User: How does this 66-residue minibinder sit on its target, the substrate-binding protein of an alphaproteobacterial ABC-type phosphate/phosphonate transport system?

Target: MPHDIPSLDTPQPFAFLPMYDWPEVRSETDRLWSLLREALADLGLSAPSQLERGRELMDGWRDQTLLLGQTCGLPLVRHLLDSVCVIGSPDYGLPGCPPGHYCSVVVVREEDPAVSLGDLRGRRLAFNHPGSQSGEGALRHMLAPLAEGKPFFSSVMETGSHRAALKSVAAGDADAATLDAMSYRLAQAHEPAARSVRVLLATPPTPGLPMITSKANRERVPLLRQAVAAAVAAAPQDLRTALSLHGFAAFDADDYGVIAERDRHAAALGYPVLA

Starting design: MKVNQYEASIAINEALQEAEKKRGKLTTKQIAKISDQVAEELQADKLNTLEQPVKRARELLEEALA

Predicted starting complex, target first:
Amino acid sequence: MPHDIPSLDTPQPFAFLPMYDWPEVRSETDRLWSLLREALADLGLSAPSQLERGRELMDGWRDQTLLLGQTCGLPLVRHLLDSVCVIGSPDYGLPGCPPGHYCSVVVVREEDPAVSLGDLRGRRLAFNHPGSQSGEGALRHMLAPLAEGKPFFSSVMETGSHRAALKSVAAGDADAATLDAMSYRLAQAHEPAARSVRVLLATPPTPGLPMITSKANRERVPLLRQAVAAAVAAAPQDLRTALSLHGFAAFDADDYGVIAERDRHAAALGYPVLA
Amino acid sequence: MKVNQYEASIAINEALQEAEKKRGKLTTKQIAKISDQVAEELQADKLNTLEQPVKRARELLEEALA
């Protein structure tokens, strides 16, 4: 019953948790992985000693040797349903979100007089990249009824990350940014530009960034859920604070159906991209 | 002066969390339905005080759980 070392006759399992692995909390992400490994070992599952970093996201998410990872809800429902099983999401304790849920925040410069989404019409928006639930899909959903099939903003700027989107607003290169609320929490702790912005609104919540395993691990999903819940429960307070860990919520793929429905509805209203 | 949408979204989700404590875990579909309806009403400028979003969310919760 050795649980620590995979067979040399099979590809080595890997794990990666790339979604909130900011440089400032990289050691805390590794500590979380150590707790996850311990919980997996207690349940009879071998796990890699270290998280992989630098793996291309879609390639890693589709890799059949993936033991445990985290993805985004919009790639999940558009591209990954045949490749992965959903385990659930950590509960990050985000304002306005039920346990295990998250949302986007829209931020503006602190001095900006805007108080509603409508006040952003004709302004310059920054966001991370197309195909992001929190950086595109969530705001598209809210804007679609208002946009009437036309561009809502004077320009949209793809910045490559939630952190960069926020920085663009602080620097005056954009007027608003839409970003993952957990990334905003990390920015409040670690990004000085966050002091120059304020939240205008939060989008309707969805289940959080799904933790996943490969389809090859389908029968292991109940144990993986137990391991994640146990690791989060075992996390000491300093780790909980650094990663905003409040608990764990089990979800399956059907729980992310709301993201697919909102995506289709925005397109049906003539707003197929954030514009 | 209009209700700030961030304050409204926080109040809505506090009401959802209170309902879960009392009535048990809400499904993702129930959460989505309530959140979408209130957001739509805010976009149409139908809610203009902080208490209106909380009241509306509670009404929708009662309908969904009935």

Reply: All structures and binding effects here are computed, not measured. The binder's first helix follows the target's V199–A202 strand and P95–P98 loop. Its second helix crosses target P204, P207 and V258, with binder D36 hydrogen-bonding to target H141 and forming a salt bridge with R262.

User: What does Q17E do in the first helix?

Reply: Predicted affinity is much higher, making this variant the incumbent. Binder Q17 hydrogen-bonds to the target's C97 backbone and rests against P98, whereas glutamate only grazes C97–P99. Elsewhere, binder T28 gains packing against target F251 and D255, while Q5 and Q43 lose some contact. The added negative charge or a shifted fit may help, but the local contacts don't explain the gain.

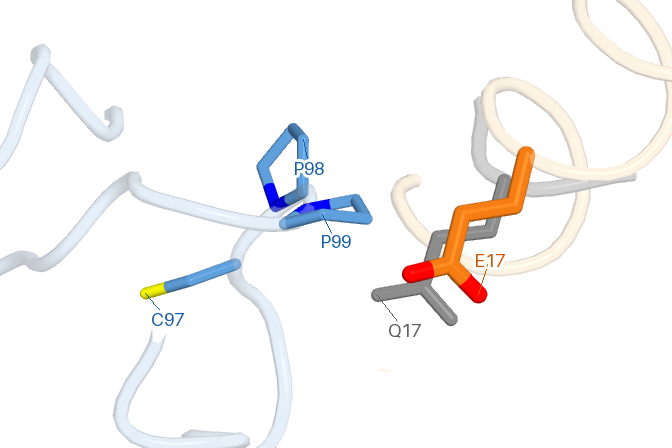
Q17E beside target C97, P98 and P99, with the old side chain gray, the new one orange and target residues blue. Only one of the repeated predictions is pictured each time, with dashes for its possible hydrogen bonds; the description keeps to bonds found in a majority of the models.

User: What about Q5W with S35W, in the first and second helices?

Reply: The pair is predicted to stabilize the complex, and both are carried forward. Binder Q5 lies against target S116, while W5 reaches hydrophobic L117, M142 and L201. Binder W35 keeps serine's contact with target P204 and adds P205. Broad rings plausibly suit these nonpolar surfaces, though neither mutation can take the credit alone.

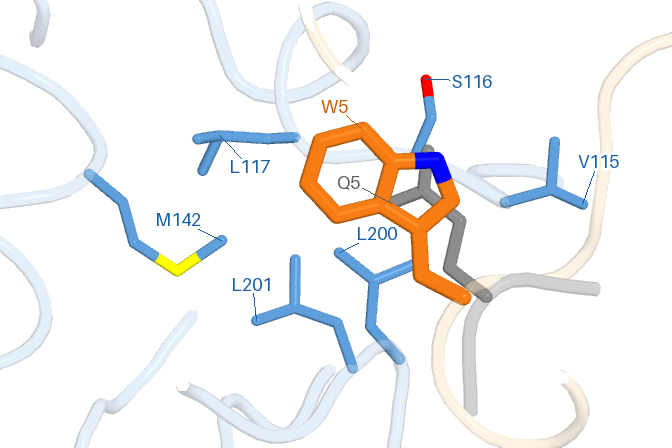
Q5W among target V115–L117, M142, L200 and L201.

User: And L50V, in the third helix?

Reply: This variant is predicted to bind far more weakly, so the incumbent stays. Neither side chain makes lasting contact with the target. Valine is shorter and less suited to helices, so the cost may lie in the binder's own fold.

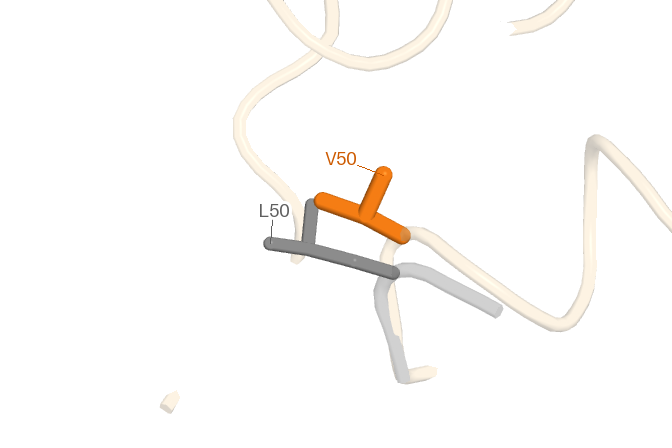
L50V, with no target residue close enough to draw.

User: How does E17H compare?

Reply: Predicted affinity is much lower, and E17 remains. Histidine gives up both the negative charge and glutamate's light touch on target C97–P99. Since glutamine makes more contact yet also trails glutamate, charge may matter more than packing here.

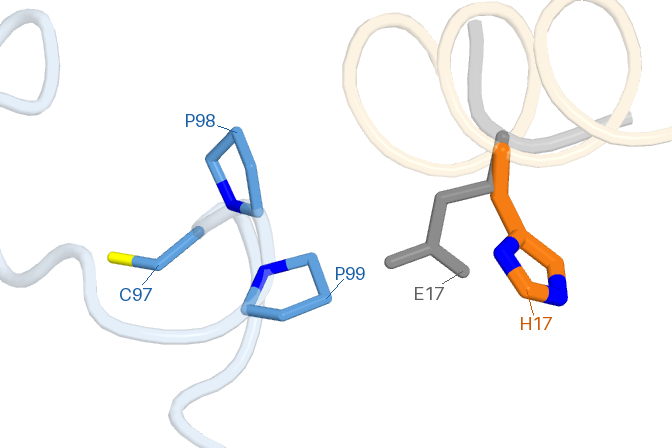
E17H near target C97, P98 and P99.

User: Suppose K2R, near the N-terminus, comes with D36A?

Reply: Together they are predicted to destabilize the complex greatly, and both are dropped. Binder residue 2 meets target V115 either way, but alanine cannot keep D36's bonds to target H141 and R262. That loss is the likelier cause, although it isn't isolated.

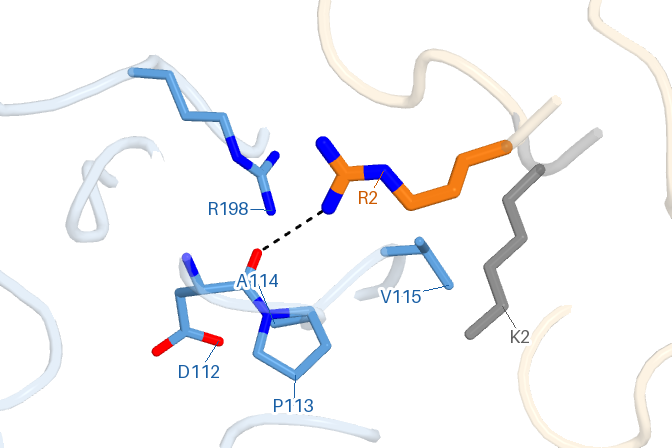
K2R near target D112–V115 and R198, with the old binder laid onto the new pose.

User: What happens with N13Y in the first helix and T28H in the second?

Reply: Predicted affinity is far lower, and the variant cannot be placed reliably on the target, so its contacts are unknown. In the retained incumbent, binder N13 fits against target G96–P98 and hydrogen-bonds to the C97 backbone. Binder T28 nestles against target P207 and F251 and hydrogen-bonds to D255. Either site might be too tight for a ring.

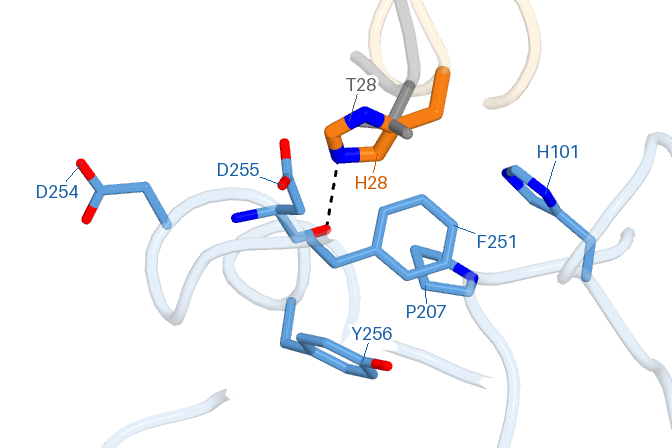
T28H with target H101, P207, F251 and D254–Y256.

User: And W5Y with Y6V?

Reply: Binding is predicted to be weaker, so neither is kept. Tyrosine at binder position 5 touches target L201 but misses L117 and M142. Valine at position 6 also holds L201 while losing target V199 and A202. Reduced coverage of this nonpolar patch may be responsible, with each mutation's share unclear.

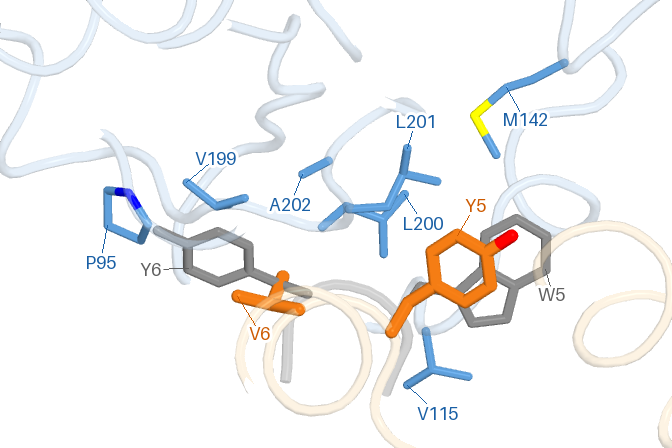
W5Y and Y6V beside target P95, V115, M142 and V199–A202.

User: What do V38L and A39F do in the second helix?

Reply: The variant is predicted to bind more tightly and becomes the incumbent. Binder A39 only brushes target P204, while phenylalanine reaches M142, T203 and P204. Residue 38 stays off the target, though leucine generally favors a helix more than valine does. Added burial, a steadier helix or both could contribute.

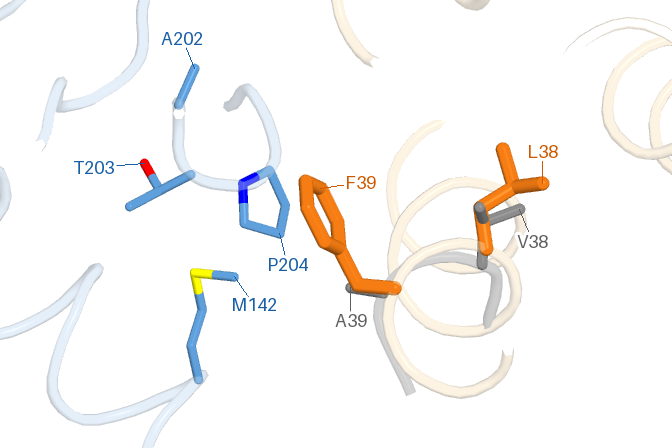
V38L and A39F near target M142 and A202–P204.

User: How does W35L fare?

Reply: It is predicted to destabilize the complex considerably, so W35 stays. Leucine still touches target P205, but binder N13 loses its hydrogen bond to the target's C97 backbone and its contact with P98. The tryptophan ring may both cover the proline better and help seat the neighboring helix.

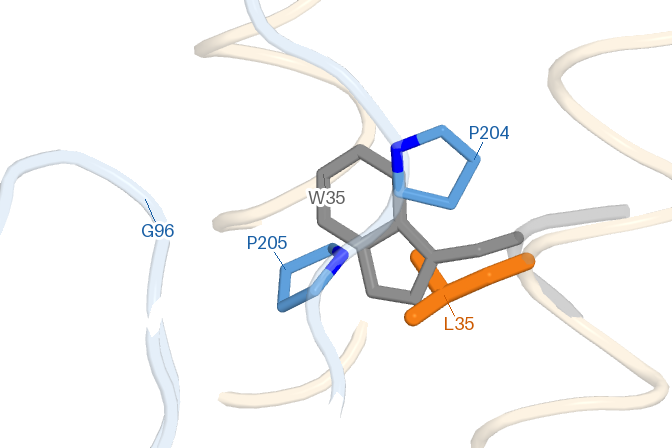
W35L beside target G96, P204 and P205.

User: What about L42F, further along that helix?

Reply: Predicted affinity is essentially unchanged, and the incumbent stands. Neither side chain engages the target. Binder W5 trades target L117 and L201 for a hydrogen bond to the A202 backbone, while F39 trades target P204 for L117. These shifts may roughly cancel.

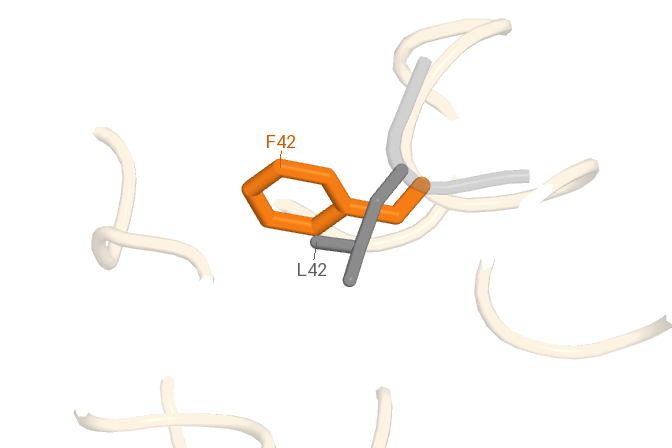
L42F, with no target residue within drawing range.

User: And N48P, in the loop before the third helix?

Reply: The variant is predicted to bind about as tightly, and N48 is retained. Neither residue has a persistent target contact, and the loop apparently accommodates proline's constrained backbone.

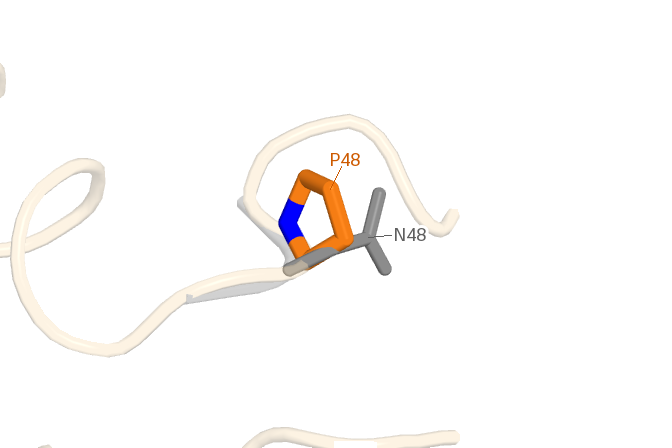
N48P, with no target residue near enough to show.

User: What does D36R do?

Reply: Predicted affinity is lower, so aspartate stays. Arginine forms neither the hydrogen bond to target H141 nor the salt bridge to R262, and binder T28 loses target F251. With both alanine and arginine breaking these bonds, an acid appears to suit the positively charged R262 best.

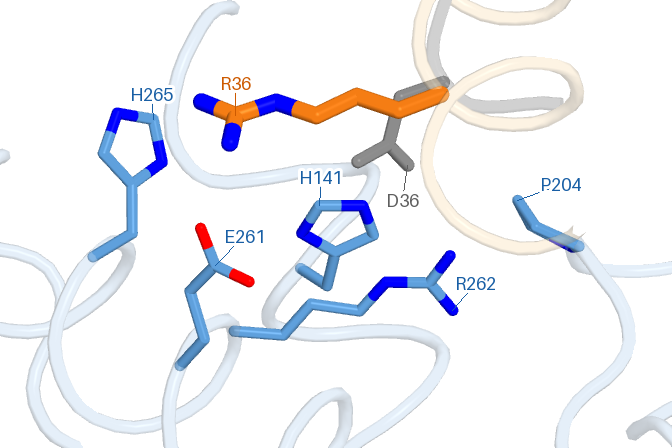
D36R near target H141, P204, E261, R262 and H265.

User: How about Q37K in the second helix with L61F in the third?

Reply: They are predicted to destabilize the complex and are left behind. Neither position engages the target before or after, yet binder T28 loses target F251 and binder I31 loses target P98. The effect seems indirect, and the contacts can't assign it to either mutation.

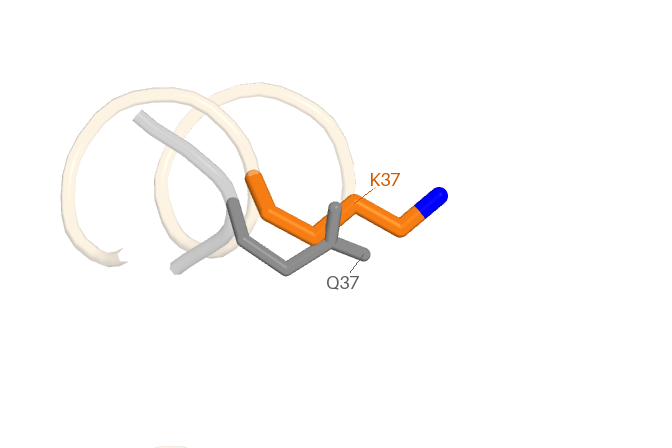
Q37K, with no target residue close enough to appear.

User: What if W5Q and F39A restore those starting residues?

Reply: Predicted affinity hardly changes, and the incumbent keeps its place. Binder Q5 only skims target V115, S116, L200 and L201, and A39 retains P204 but not M142 or T203. Meanwhile, binder Q43 picks up target L117 and M142, perhaps compensating. W5 and F39 thus look jointly dispensable, suggesting that their earlier partners, S35W and V38L, matter more than the contacts imply.

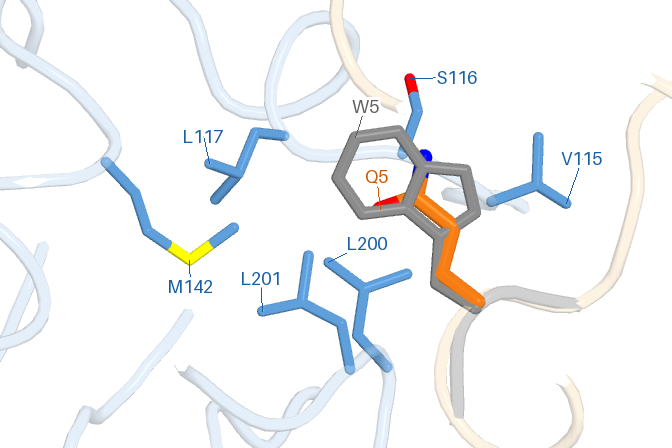
W5Q among target V115–L117, M142, L200 and L201.

User: And S9L, in the first helix?

Reply: Much weaker binding is predicted, so S9 remains. Serine sits lightly by target G96 and A202, while leucine presses against A202. More contact brings no benefit here, possibly because the gap suits only a small side chain.

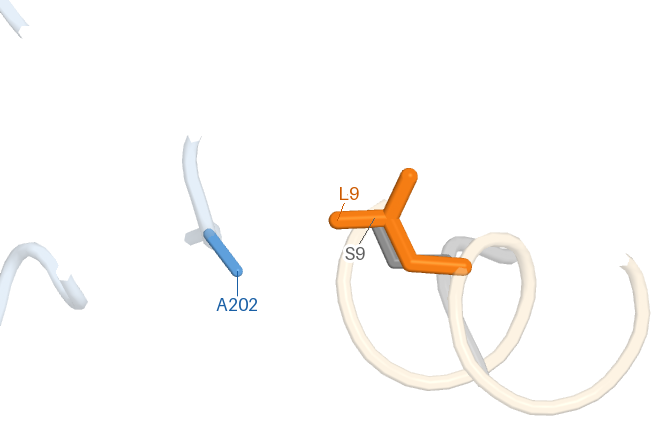
S9L beside target A202.

User: What about I10L next door?

Reply: Predicted affinity is far lower, and the incumbent holds. Both side chains rest on target P95, so the contacts leave the drop unexplained. Isoleucine branches closer to the backbone, and that shape may fit better.

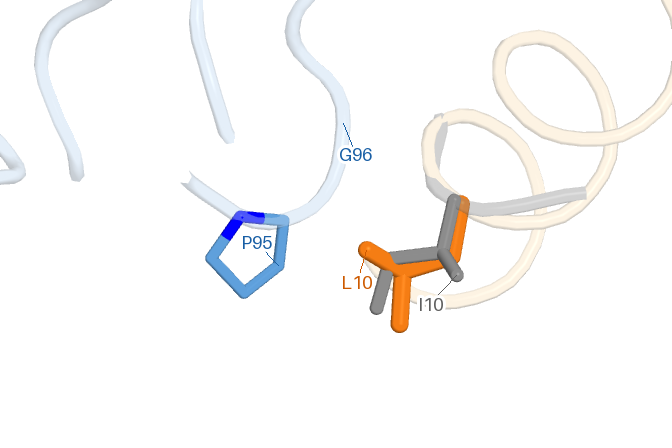
I10L next to target P95 and G96.

User: What follows from Y6A with A32G?

Reply: The pair is predicted to bind more weakly and is not adopted. Binder A6 touches target L201 in place of tyrosine's V199 and A202, and W5 loses L201. In the second helix, glycine turns alanine's contact with target V258 into a glancing one with V258 and R262. Lost packing or glycine's flexibility could each contribute.

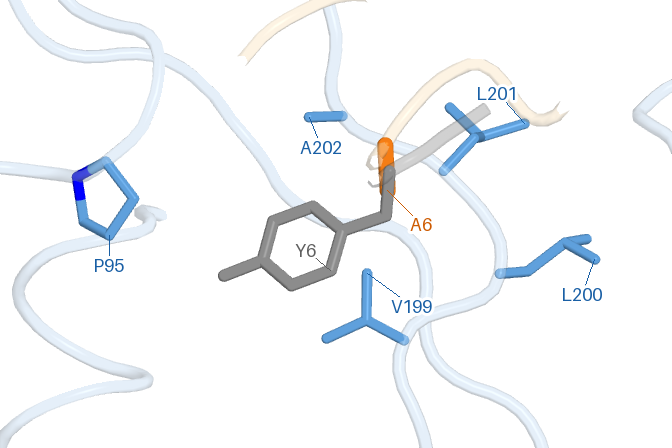
Y6A near target P95 and V199–A202.

User: Which design comes out best, and what does this target want?

Reply: The best carries Q5W, Q17E, S35W, V38L and A39F. It is predicted to bind far more tightly than the start, with a confidently modelled interface.

Final design: MKVNWYEASIAINEALEEAEKKRGKLTTKQIAKIWDQLFEELQADKLNTLEQPVKRARELLEEALA

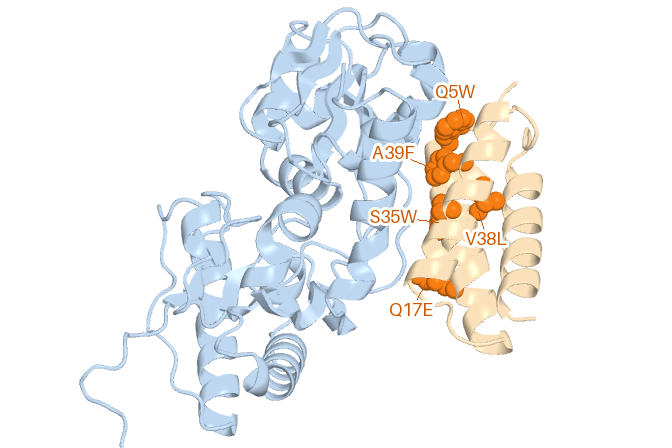
The final complex, with the target pale blue, the binder pale orange and side chains that differ from the start as orange spheres.

On the binder, the predictions favor glutamate at 17 beside target C97–P99, tryptophan at 35 over target P205, and aspartate at 36 facing target H141 and R262. They also favor a small residue at 9 by target A202 and isoleucine at 10 against target P95.

Paired mutations give less certain support to the binder's Y6 along the target strand, compact hydrogen-bonding N13 and T28, and A32 against target V258. Binder W5 and F39 cover the nonpolar patch around target M142 but appear replaceable together.

The predictions argue against bulk at binder position 9, histidine at 17, leucine at 10 or 35, and losing the acid at 36. Away from the interface, they favor keeping leucine at 50 and, more tentatively, at 38.